Engineer: How does an antibody grip a patch where acidic and basic side chains lie close together, so that a charge suited to one may repel the next? The target is Migration and invasion enhancer 1, from mosquitoes.

Target sequence: MENIVKNENINVTPQTRVEIEYCNICNSKPQCLELATIIRERIPDAEVVCRSGRRGSFEVQINDTLVHSKLSSLAFPDYEQVVENVRNAKEGRPVQTVAQQPITECVVQ

Starting antibody Fv: VH: QVQLVQSGAEVKKPGASVKVSCKASGYTFTDYYMHWVRQAPGQGLEWMGYILALFGEIKYNEKFKGKATMTSDTSASTAYMELSSLRSDDTAVYYCARSGYIRPVAFNYWGQGTTVTVSS VL: DIVMTQSPSTLSASVGDRVTITCKASQSIDDGLAWYQQKPGKAPKLLISDTTNLRSGVPSRFSGSGSGTEFTLTISSLQPDDFATYFCQQEYNNIFTFGQGTKLEIK

Predicted starting complex, target first:
Amino acid sequence: MENIVKNENINVTPQTRVEIEYCNICNSKPQCLELATIIRERIPDAEVVCRSGRRGSFEVQINDTLVHSKLSSLAFPDYEQVVENVRNAKEGRPVQTVAQQPITECVVQ
Amino acid sequence: QVQLVQSGAEVKKPGASVKVSCKASGYTFTDYYMHWVRQAPGQGLEWMGYILALFGEIKYNEKFKGKATMTSDTSASTAYMELSSLRSDDTAVYYCARSGYIRPVAFNYWGQGTTVTVSS
Amino acid sequence: DIVMTQSPSTLSASVGDRVTITCKASQSIDDGLAWYQQKPGKAPKLLISDTTNLRSGVPSRFSGSGSGTEFTLTISSLQPDDFATYFCQQEYNNIFTFGQGTKLEIK
Repeated sequence: MENIVKNENINVTPQTRVEIEYCNICNSKPQCLELATIIRERIPDAEVVCRSGRRGSFEVQINDTLVHSKLSSLAFPDYEQVVENVRNAKEGRPVQTVAQQPITECVVQ
Repeated sequence: QVQLVQSGAEVKKPGASVKVSCKASGYTFTDYYMHWVRQAPGQGLEWMGYILALFGEIKYNEKFKGKATMTSDTSASTAYMELSSLRSDDTAVYYCARSGYIRPVAFNYWGQGTTVTVSS
Repeated sequence: DIVMTQSPSTLSASVGDRVTITCKASQSIDDGLAWYQQKPGKAPKLLISDTTNLRSGVPSRFSGSGSGTEFTLTISSLQPDDFATYFCQQEYNNIFTFGQGTKLEIK
């Protein structure tokens, strides 16, 4: 098939890199692995890396662009919006901050 | 596209101070580390410190505590570095640089540099 | 602070040569190591992050490797545009340290 022509390597689109920082003490690694699985399934050529980091974190960066911060928003990201940002980055479109759900009640935890 | 544009070259006498600016565009200024890096003539690179405005976090290389003061104006997307009590060995090119948010070791965007010359 | 020591300090080479520059850390570090190229009168340019991650727009003749205390930058076939000074850089506890630099000169 013509769309599998390997001899045009000089036009290979740069790999899309997704970095996700999670809080190990908060037991957020499962959420990182879940999001990583979804991204890899939807966009197989994306490189997704989960890294343990700051307490309270769940931070998502696509090609050095921050798209979500739990340290700032106090919320996990909308996974579908993360996937859409990864797709945008792969296709050379701008990535956008993932919509943050408003905190409508006081949570003492 | 990310851009960092620094203020112009400065010539100062010993004992004076200088304030270098770094105006950022093409990204959300508060959400990334802004570093300052010094390069004396013919010398290597020295990290001076950073601001992460999102959390009000400022960190200095111990060598430059008391010499450098780093501030920012979020509404103007501008970082500043003031050098006080200038001496001839403060003569250098001063760079601002933005690093990645999660792994701040990668300084992926740099200003053009500001030459500060301190001479009697 | 972690000290990064580059070797050699100056390297003379010809176009087409394979060139290796080494950076040694004073203690073991993770893969958070970057390489920069700087030409006279210009700001440094990021080539490689996280030891091996080749940045967008950087020619594939550049590669990085290493772990622990020893890291390398390799240029597989030197081109005229590659004559410059190269720096490694690491981060530990939000303290950043550059190597002293390696000047790559035409032979």

Analyst: It has to place its groups precisely, because burying a charge costs favorable contact with water. Every structure and binding effect discussed here comes from computation, with nothing measured. Residues are numbered sequentially along each chain, without an antibody numbering scheme.

Engineer: Is light-chain D31→Y harmful or helpful?

Analyst: Harmful, the prediction says. In CDR-L1, D31 forms a salt bridge with target R51. Tyrosine only grazes target R51 and S52, and the antibody shifts. New contacts appear elsewhere but seem not to repay the lost charge pair. The starting design remains the incumbent, the best so far.

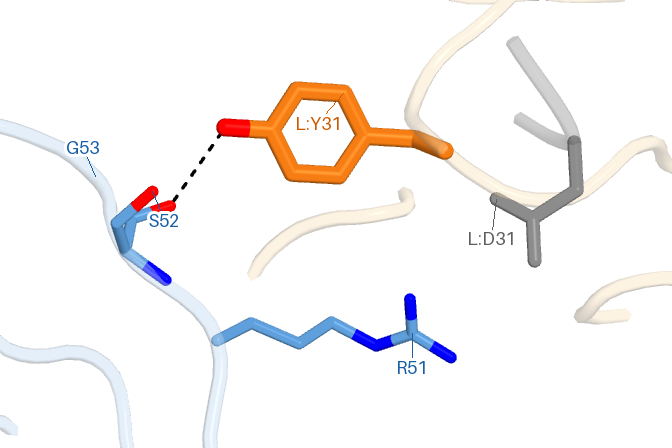
Light-chain D31→Y, with the old side chain gray, the new one orange, and target R51, S52 and G53 blue. Here and below, any dashes link polar atoms that lie close in one sampled model; the text follows the consensus of the predictions, so the two can differ.

Engineer: Would the antibody bind better or worse after heavy-chain R103→K?

Analyst: Neither, predicted binding is similar. This CDR-H3 arginine brushes target E19 and R51. Lysine rests against R51 in a shifted pose, despite their like charges. Keeping a long, positive side chain may be what makes it tolerable. The incumbent stays.

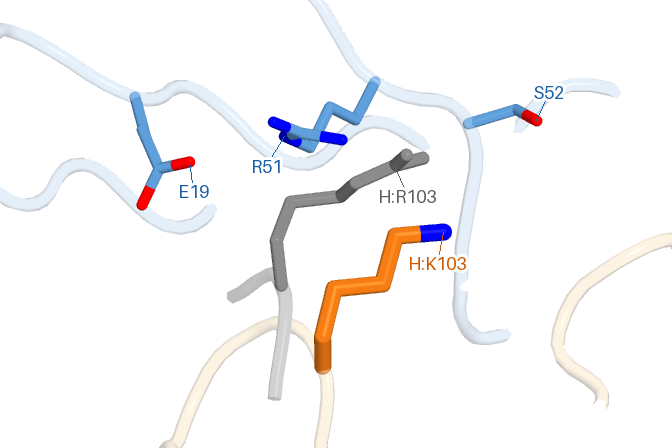
Heavy-chain R103→K beside target E19, R51 and S52.

Engineer: If we make heavy-chain R103→Y, do we lose affinity?

Analyst: Yes, predicted affinity falls sharply, and the variant has no reliable placement on the target. Arginine's faint contacts with target E19 and R51 hardly explain that. Since lysine is tolerated, charge or flexibility may matter here.

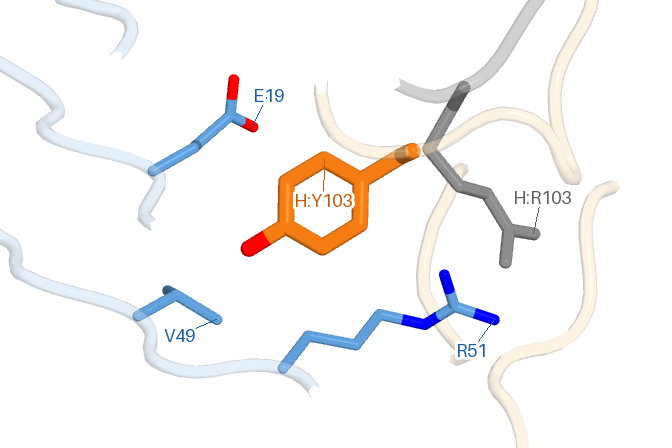
Heavy-chain R103→Y with target E19, V49 and R51.

Engineer: Rate heavy-chain Y33→Q: helps, hurts, or neutral?

Analyst: Hurts badly, as modelled. This CDR-H1 tyrosine only skims target R54, yet with glutamine no convincing complex emerges. The ring might support the neighboring binding loops, but the contact alone does not account for the loss.

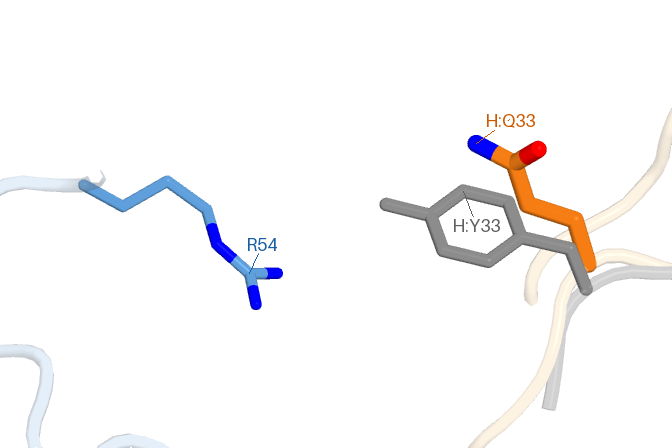
Heavy-chain Y33→Q near target R54.

Engineer: Would ordering heavy-chain Y101→Q give me a better binder than I have now?

Analyst: No, a much worse one is expected. From CDR-H3, Y101 lies against target R54, E59 and L66 and hydrogen-bonds to E59. The glutamine variant cannot be placed with confidence. An amide can still form hydrogen bonds, so the broad aromatic surface is probably what is missed.

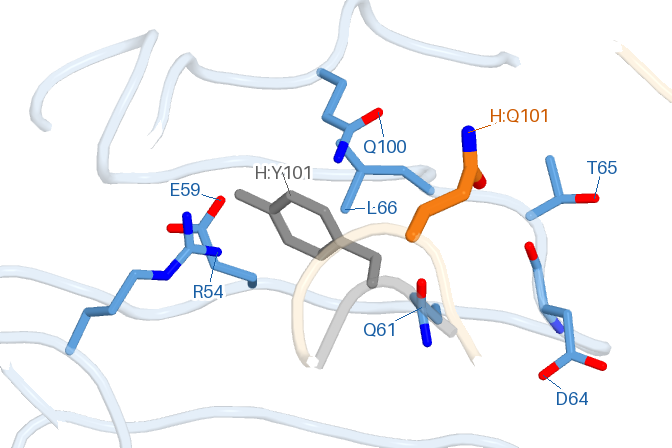
Heavy-chain Y101→Q among target R54, E59, Q61 and L66.

Engineer: Is heavy-chain I102→T harmful or helpful?

Analyst: Very harmful, by prediction. This CDR-H3 isoleucine sits on target strand residues E19, E21, E59 and Q61, and threonine leaves the binding mode uncertain. Those target side chains have polar tips but hydrocarbon stems, which a larger, nonpolar residue plausibly covers better.

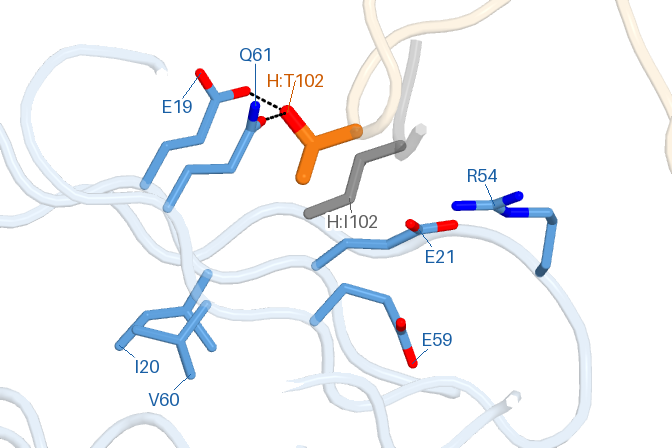
Heavy-chain I102→T with target E19, E21, E59 and Q61.

Engineer: Would binding be better or worse after light-chain D50→Q?

Analyst: Worse, as computed. D50 in CDR-L2 makes a salt bridge with target R51, and the neutral replacement gives no dependable pose. Together with light-chain D31, this suggests that the basic part of the site favors acidic partners at these positions.

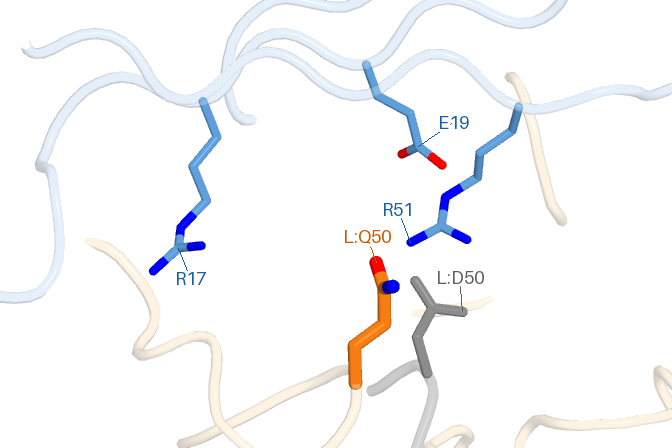
Light-chain D50→Q near target R17, E19 and R51.

Engineer: If we make heavy-chain L52→E, do we lose affinity?

Analyst: Yes, modelled affinity drops steeply. L52 in CDR-H2 has no consistent target contact, yet the glutamate variant finds no clear way to bind. The contacts offer no explanation, though a charge here might disturb the loop. The starting design is still the incumbent.

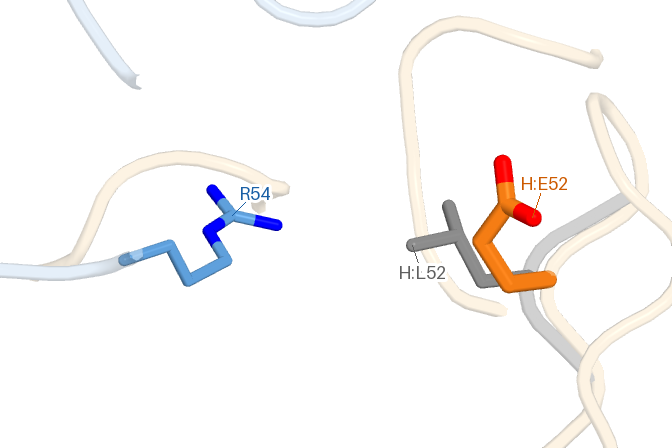
Heavy-chain L52→E, laid onto the incumbent's pose, near target R54.

Engineer: Rate light-chain N53→R: helps, hurts, or neutral?

Analyst: Helps, according to the prediction. The CDR-L2 asparagine scarcely reaches target R17, whereas arginine lies against it. Light-chain S60 also gains a hydrogen bond to the backbone of target N9. Two arginines can stack their flat ends, especially with acids nearby, which may offset their repulsion. This variant becomes the incumbent.

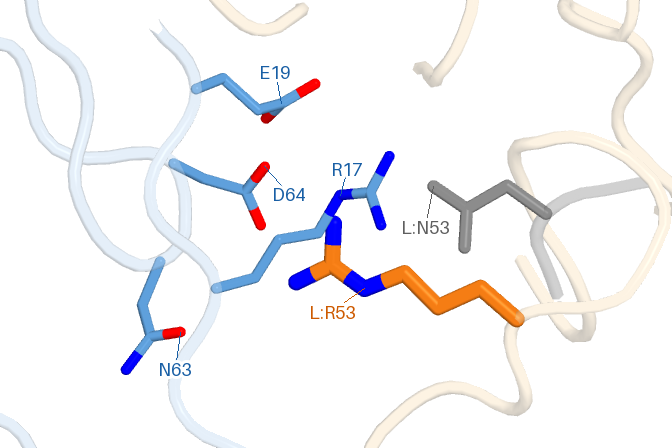
Light-chain N53→R with target R17, E19, N63 and D64.

Engineer: Would ordering heavy-chain Y101→N improve on that?

Analyst: No, it is predicted to bind far worse. In this incumbent, Y101 covers target R54, E59 and L66, hydrogen-bonds to E59 and S69, and makes a backbone hydrogen bond to Q61. Asparagine yields no trustworthy complex. Both amides now fail here, strengthening the inference that tyrosine's ring and reach matter.

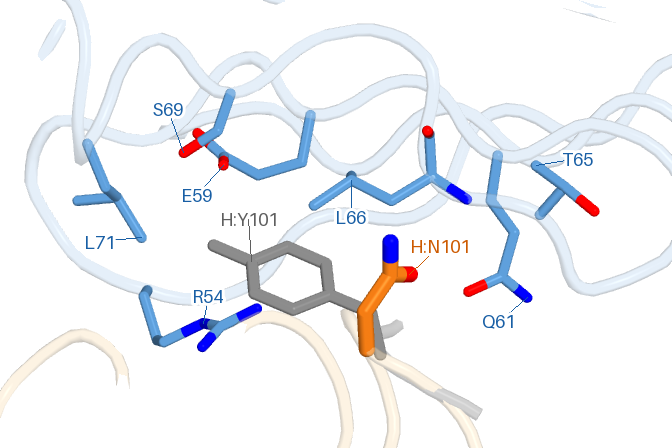
Heavy-chain Y101→N, laid onto the incumbent's pose, among target R54, E59, Q61, L66 and S69.

Engineer: Is heavy-chain F55→P harmful or helpful?

Analyst: Harmful, as modelled. F55 in CDR-H2 rests on the target's helical L71 and S72, while proline keeps no lasting contact. Heavy-chain Y101 also trades its hydrogen bond with target E59 for one with R54. Losing nonpolar cover over L71 is a likely cost, and proline may also constrain the loop.

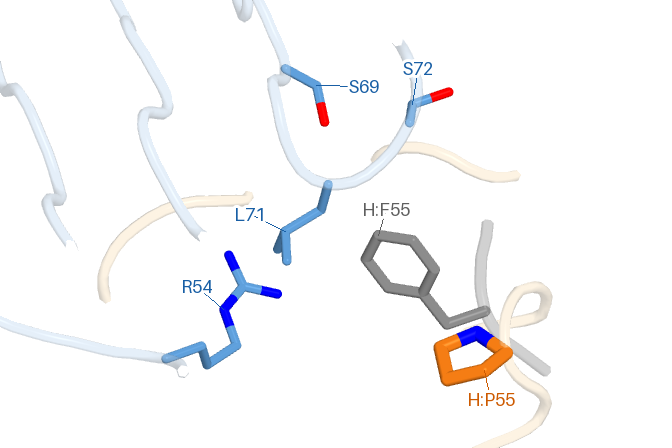
Heavy-chain F55→P beside target R54, S69, L71 and S72.

Engineer: Would it bind better or worse after heavy-chain L52→N?

Analyst: Much worse, in the prediction. Leucine now just grazes target R54, and asparagine makes no stable contact, too small a difference to explain the result. With both a charged and a neutral polar replacement failing, leucine may serve hydrophobic packing within the antibody. The incumbent keeps it.

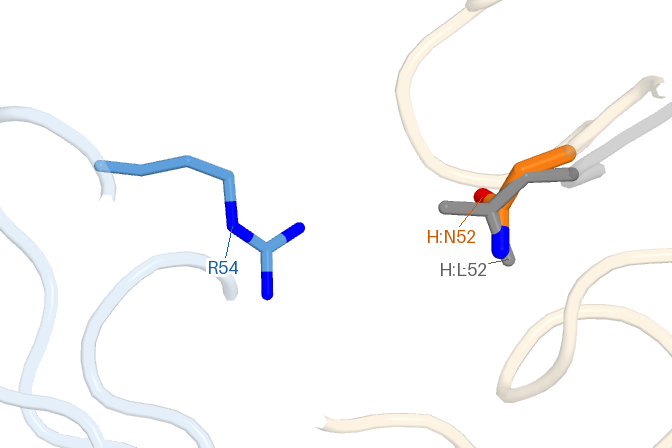
Heavy-chain L52→N near target R54.

Engineer: If we make heavy-chain Y32→H, do we lose affinity?

Analyst: No, we gain predicted affinity. In CDR-H1, tyrosine leans on target L66 and hydrogen-bonds to its backbone. Histidine bonds instead to the backbone of target D64, in a loop, and heavy-chain R98 gains a salt bridge with D64. The smaller ring may let that loop fit more closely.

Other contacts move too. Heavy-chain Y101 and I102 lose backbone hydrogen bonds to target Q61, Y101 gains one to target R54, and light-chain D50 switches its salt bridge from target R17 back to R51. The benefit may therefore be spread out. H32 joins light-chain R53 in the incumbent.

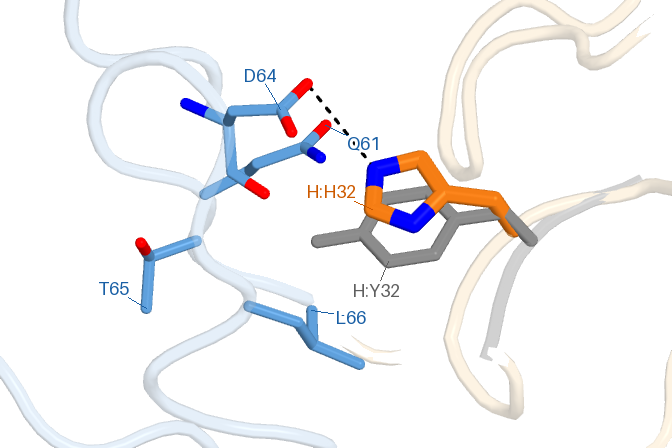
Heavy-chain Y32→H with target Q61, D64, T65 and L66.

Engineer: Rate heavy-chain G100→R: helps, hurts, or neutral?

Analyst: Helps, as computed. This CDR-H3 glycine has no persistent contact. Arginine forms salt bridges with target E19 and D64, lies against Q61 and D64, and hydrogen-bonds to the backbone of N63. Reaching both acids seems to outweigh the nearby positive charge of target R17.

Heavy-chain Y101 and I102 regain their backbone bonds to target Q61, and Y101 exchanges its backbone bond to target R54 for a side-chain one. Light-chain D50 loses its bridge to target R51, and light-chain R55 its backbone bond to target N11. R100 is carried forward.

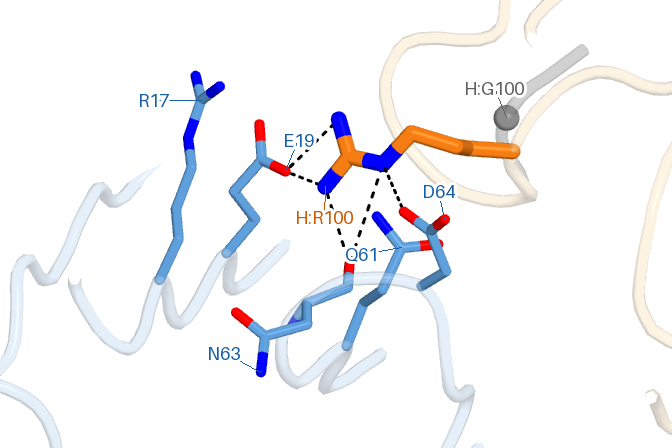
Heavy-chain G100→R among target R17, E19, Q61, N63 and D64.

Engineer: Would ordering heavy-chain R103→D give me a better binder than the incumbent?

Analyst: No, the expected binder is far worse. Arginine presses against target R51 despite the like charge, and aspartate turns that contact into a salt bridge. But the pose shifts. Although some contacts form, heavy-chain D31 leaves target L66, heavy-chain F55 leaves target L71, and heavy-chain R98 loses its bridge to target D64. One attractive pair appears to come at the expense of the wider fit.

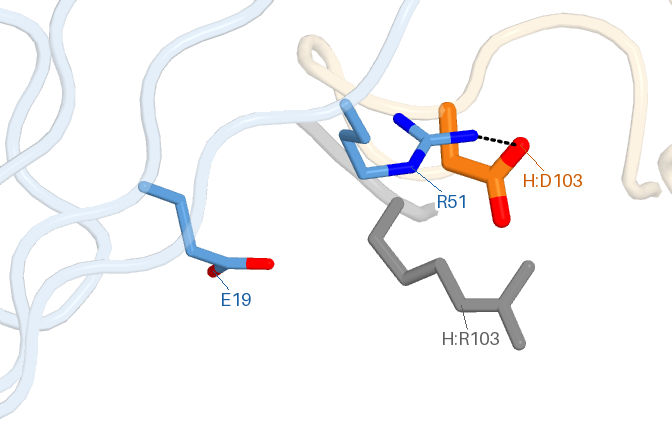
Heavy-chain R103→D beside target E19 and R51.

Engineer: Is heavy-chain N108→E harmful or helpful?

Analyst: Severely harmful, by prediction. N108 in CDR-H3 hydrogen-bonds to target D64, whereas glutamate puts a negative charge beside that acid. Heavy-chain R100 stops packing against D64, and heavy-chain Y101 loses hydrogen bonds to target R54 and Q61. Repulsion probably outweighs the gains elsewhere, including a bridge from light-chain D31 to target R51. The incumbent stands.

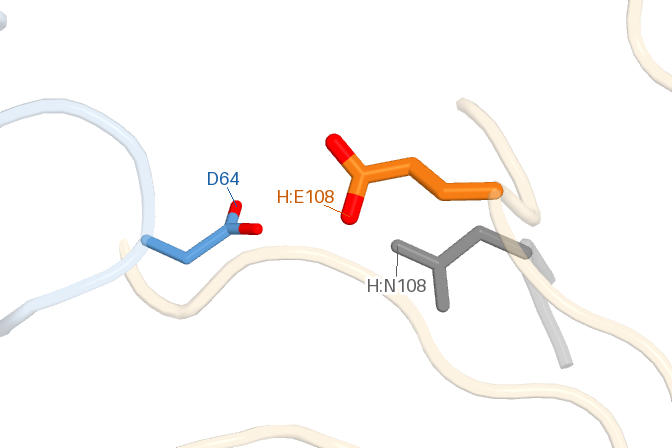
Heavy-chain N108→E next to target D64.

Engineer: Which variant ranks highest overall?

Analyst: The one carrying light-chain N53→R with heavy-chain Y32→H and G100→R. Its predicted binding is far better than the start's, and its interface is modelled with confidence.

Final sequence: VH: QVQLVQSGAEVKKPGASVKVSCKASGYTFTDHYMHWVRQAPGQGLEWMGYILALFGEIKYNEKFKGKATMTSDTSASTAYMELSSLRSDDTAVYYCARSRYIRPVAFNYWGQGTTVTVSS VL: DIVMTQSPSTLSASVGDRVTITCKASQSIDDGLAWYQQKPGKAPKLLISDTTRLRSGVPSRFSGSGSGTEFTLTISSLQPDDFATYFCQQEYNNIFTFGQGTKLEIK

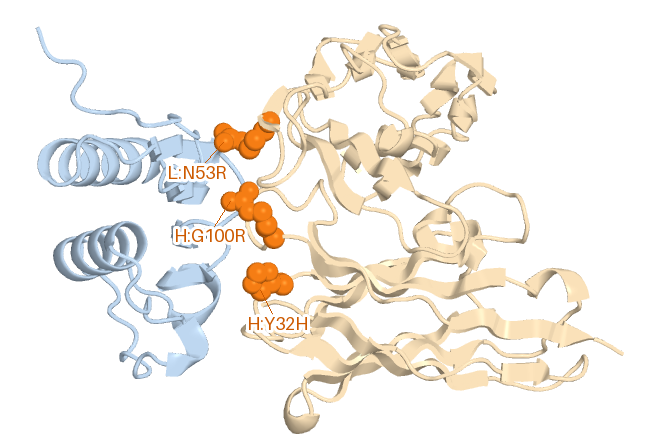
The whole final complex, with the target pale blue, the antibody pale orange, and side chains that differ from the start as orange spheres.

Engineer: So what does this target want from a binder?

Analyst: The predictions favor a heavy-chain CDR-H3 that covers the target's strands: arginine at 100 reaching target E19 and D64, tyrosine at 101 across target R54, E59 and L66, and isoleucine at 102 over the glutamate stems. They also favor surrounding target D64 with hydrogen-bond donors and positive charge, from heavy-chain H32, R98, R100 and N108, while the ring of heavy-chain F55 covers target L71 and S72.

On the light chain, they favor aspartates at 31 and 50, although only D50 holds a salt bridge in the final complex, with target R17. Light-chain R53 lies against that same arginine and pairs with target E47.

They disfavor an acid at heavy-chain 108, smaller polar residues at heavy-chain 101 and 102, and proline at heavy-chain 55. Sparse contact does not make a position free to change, either: the predictions favor keeping heavy-chain Y33, L52 and a long positive residue at 103, even where an acid would gain a salt bridge.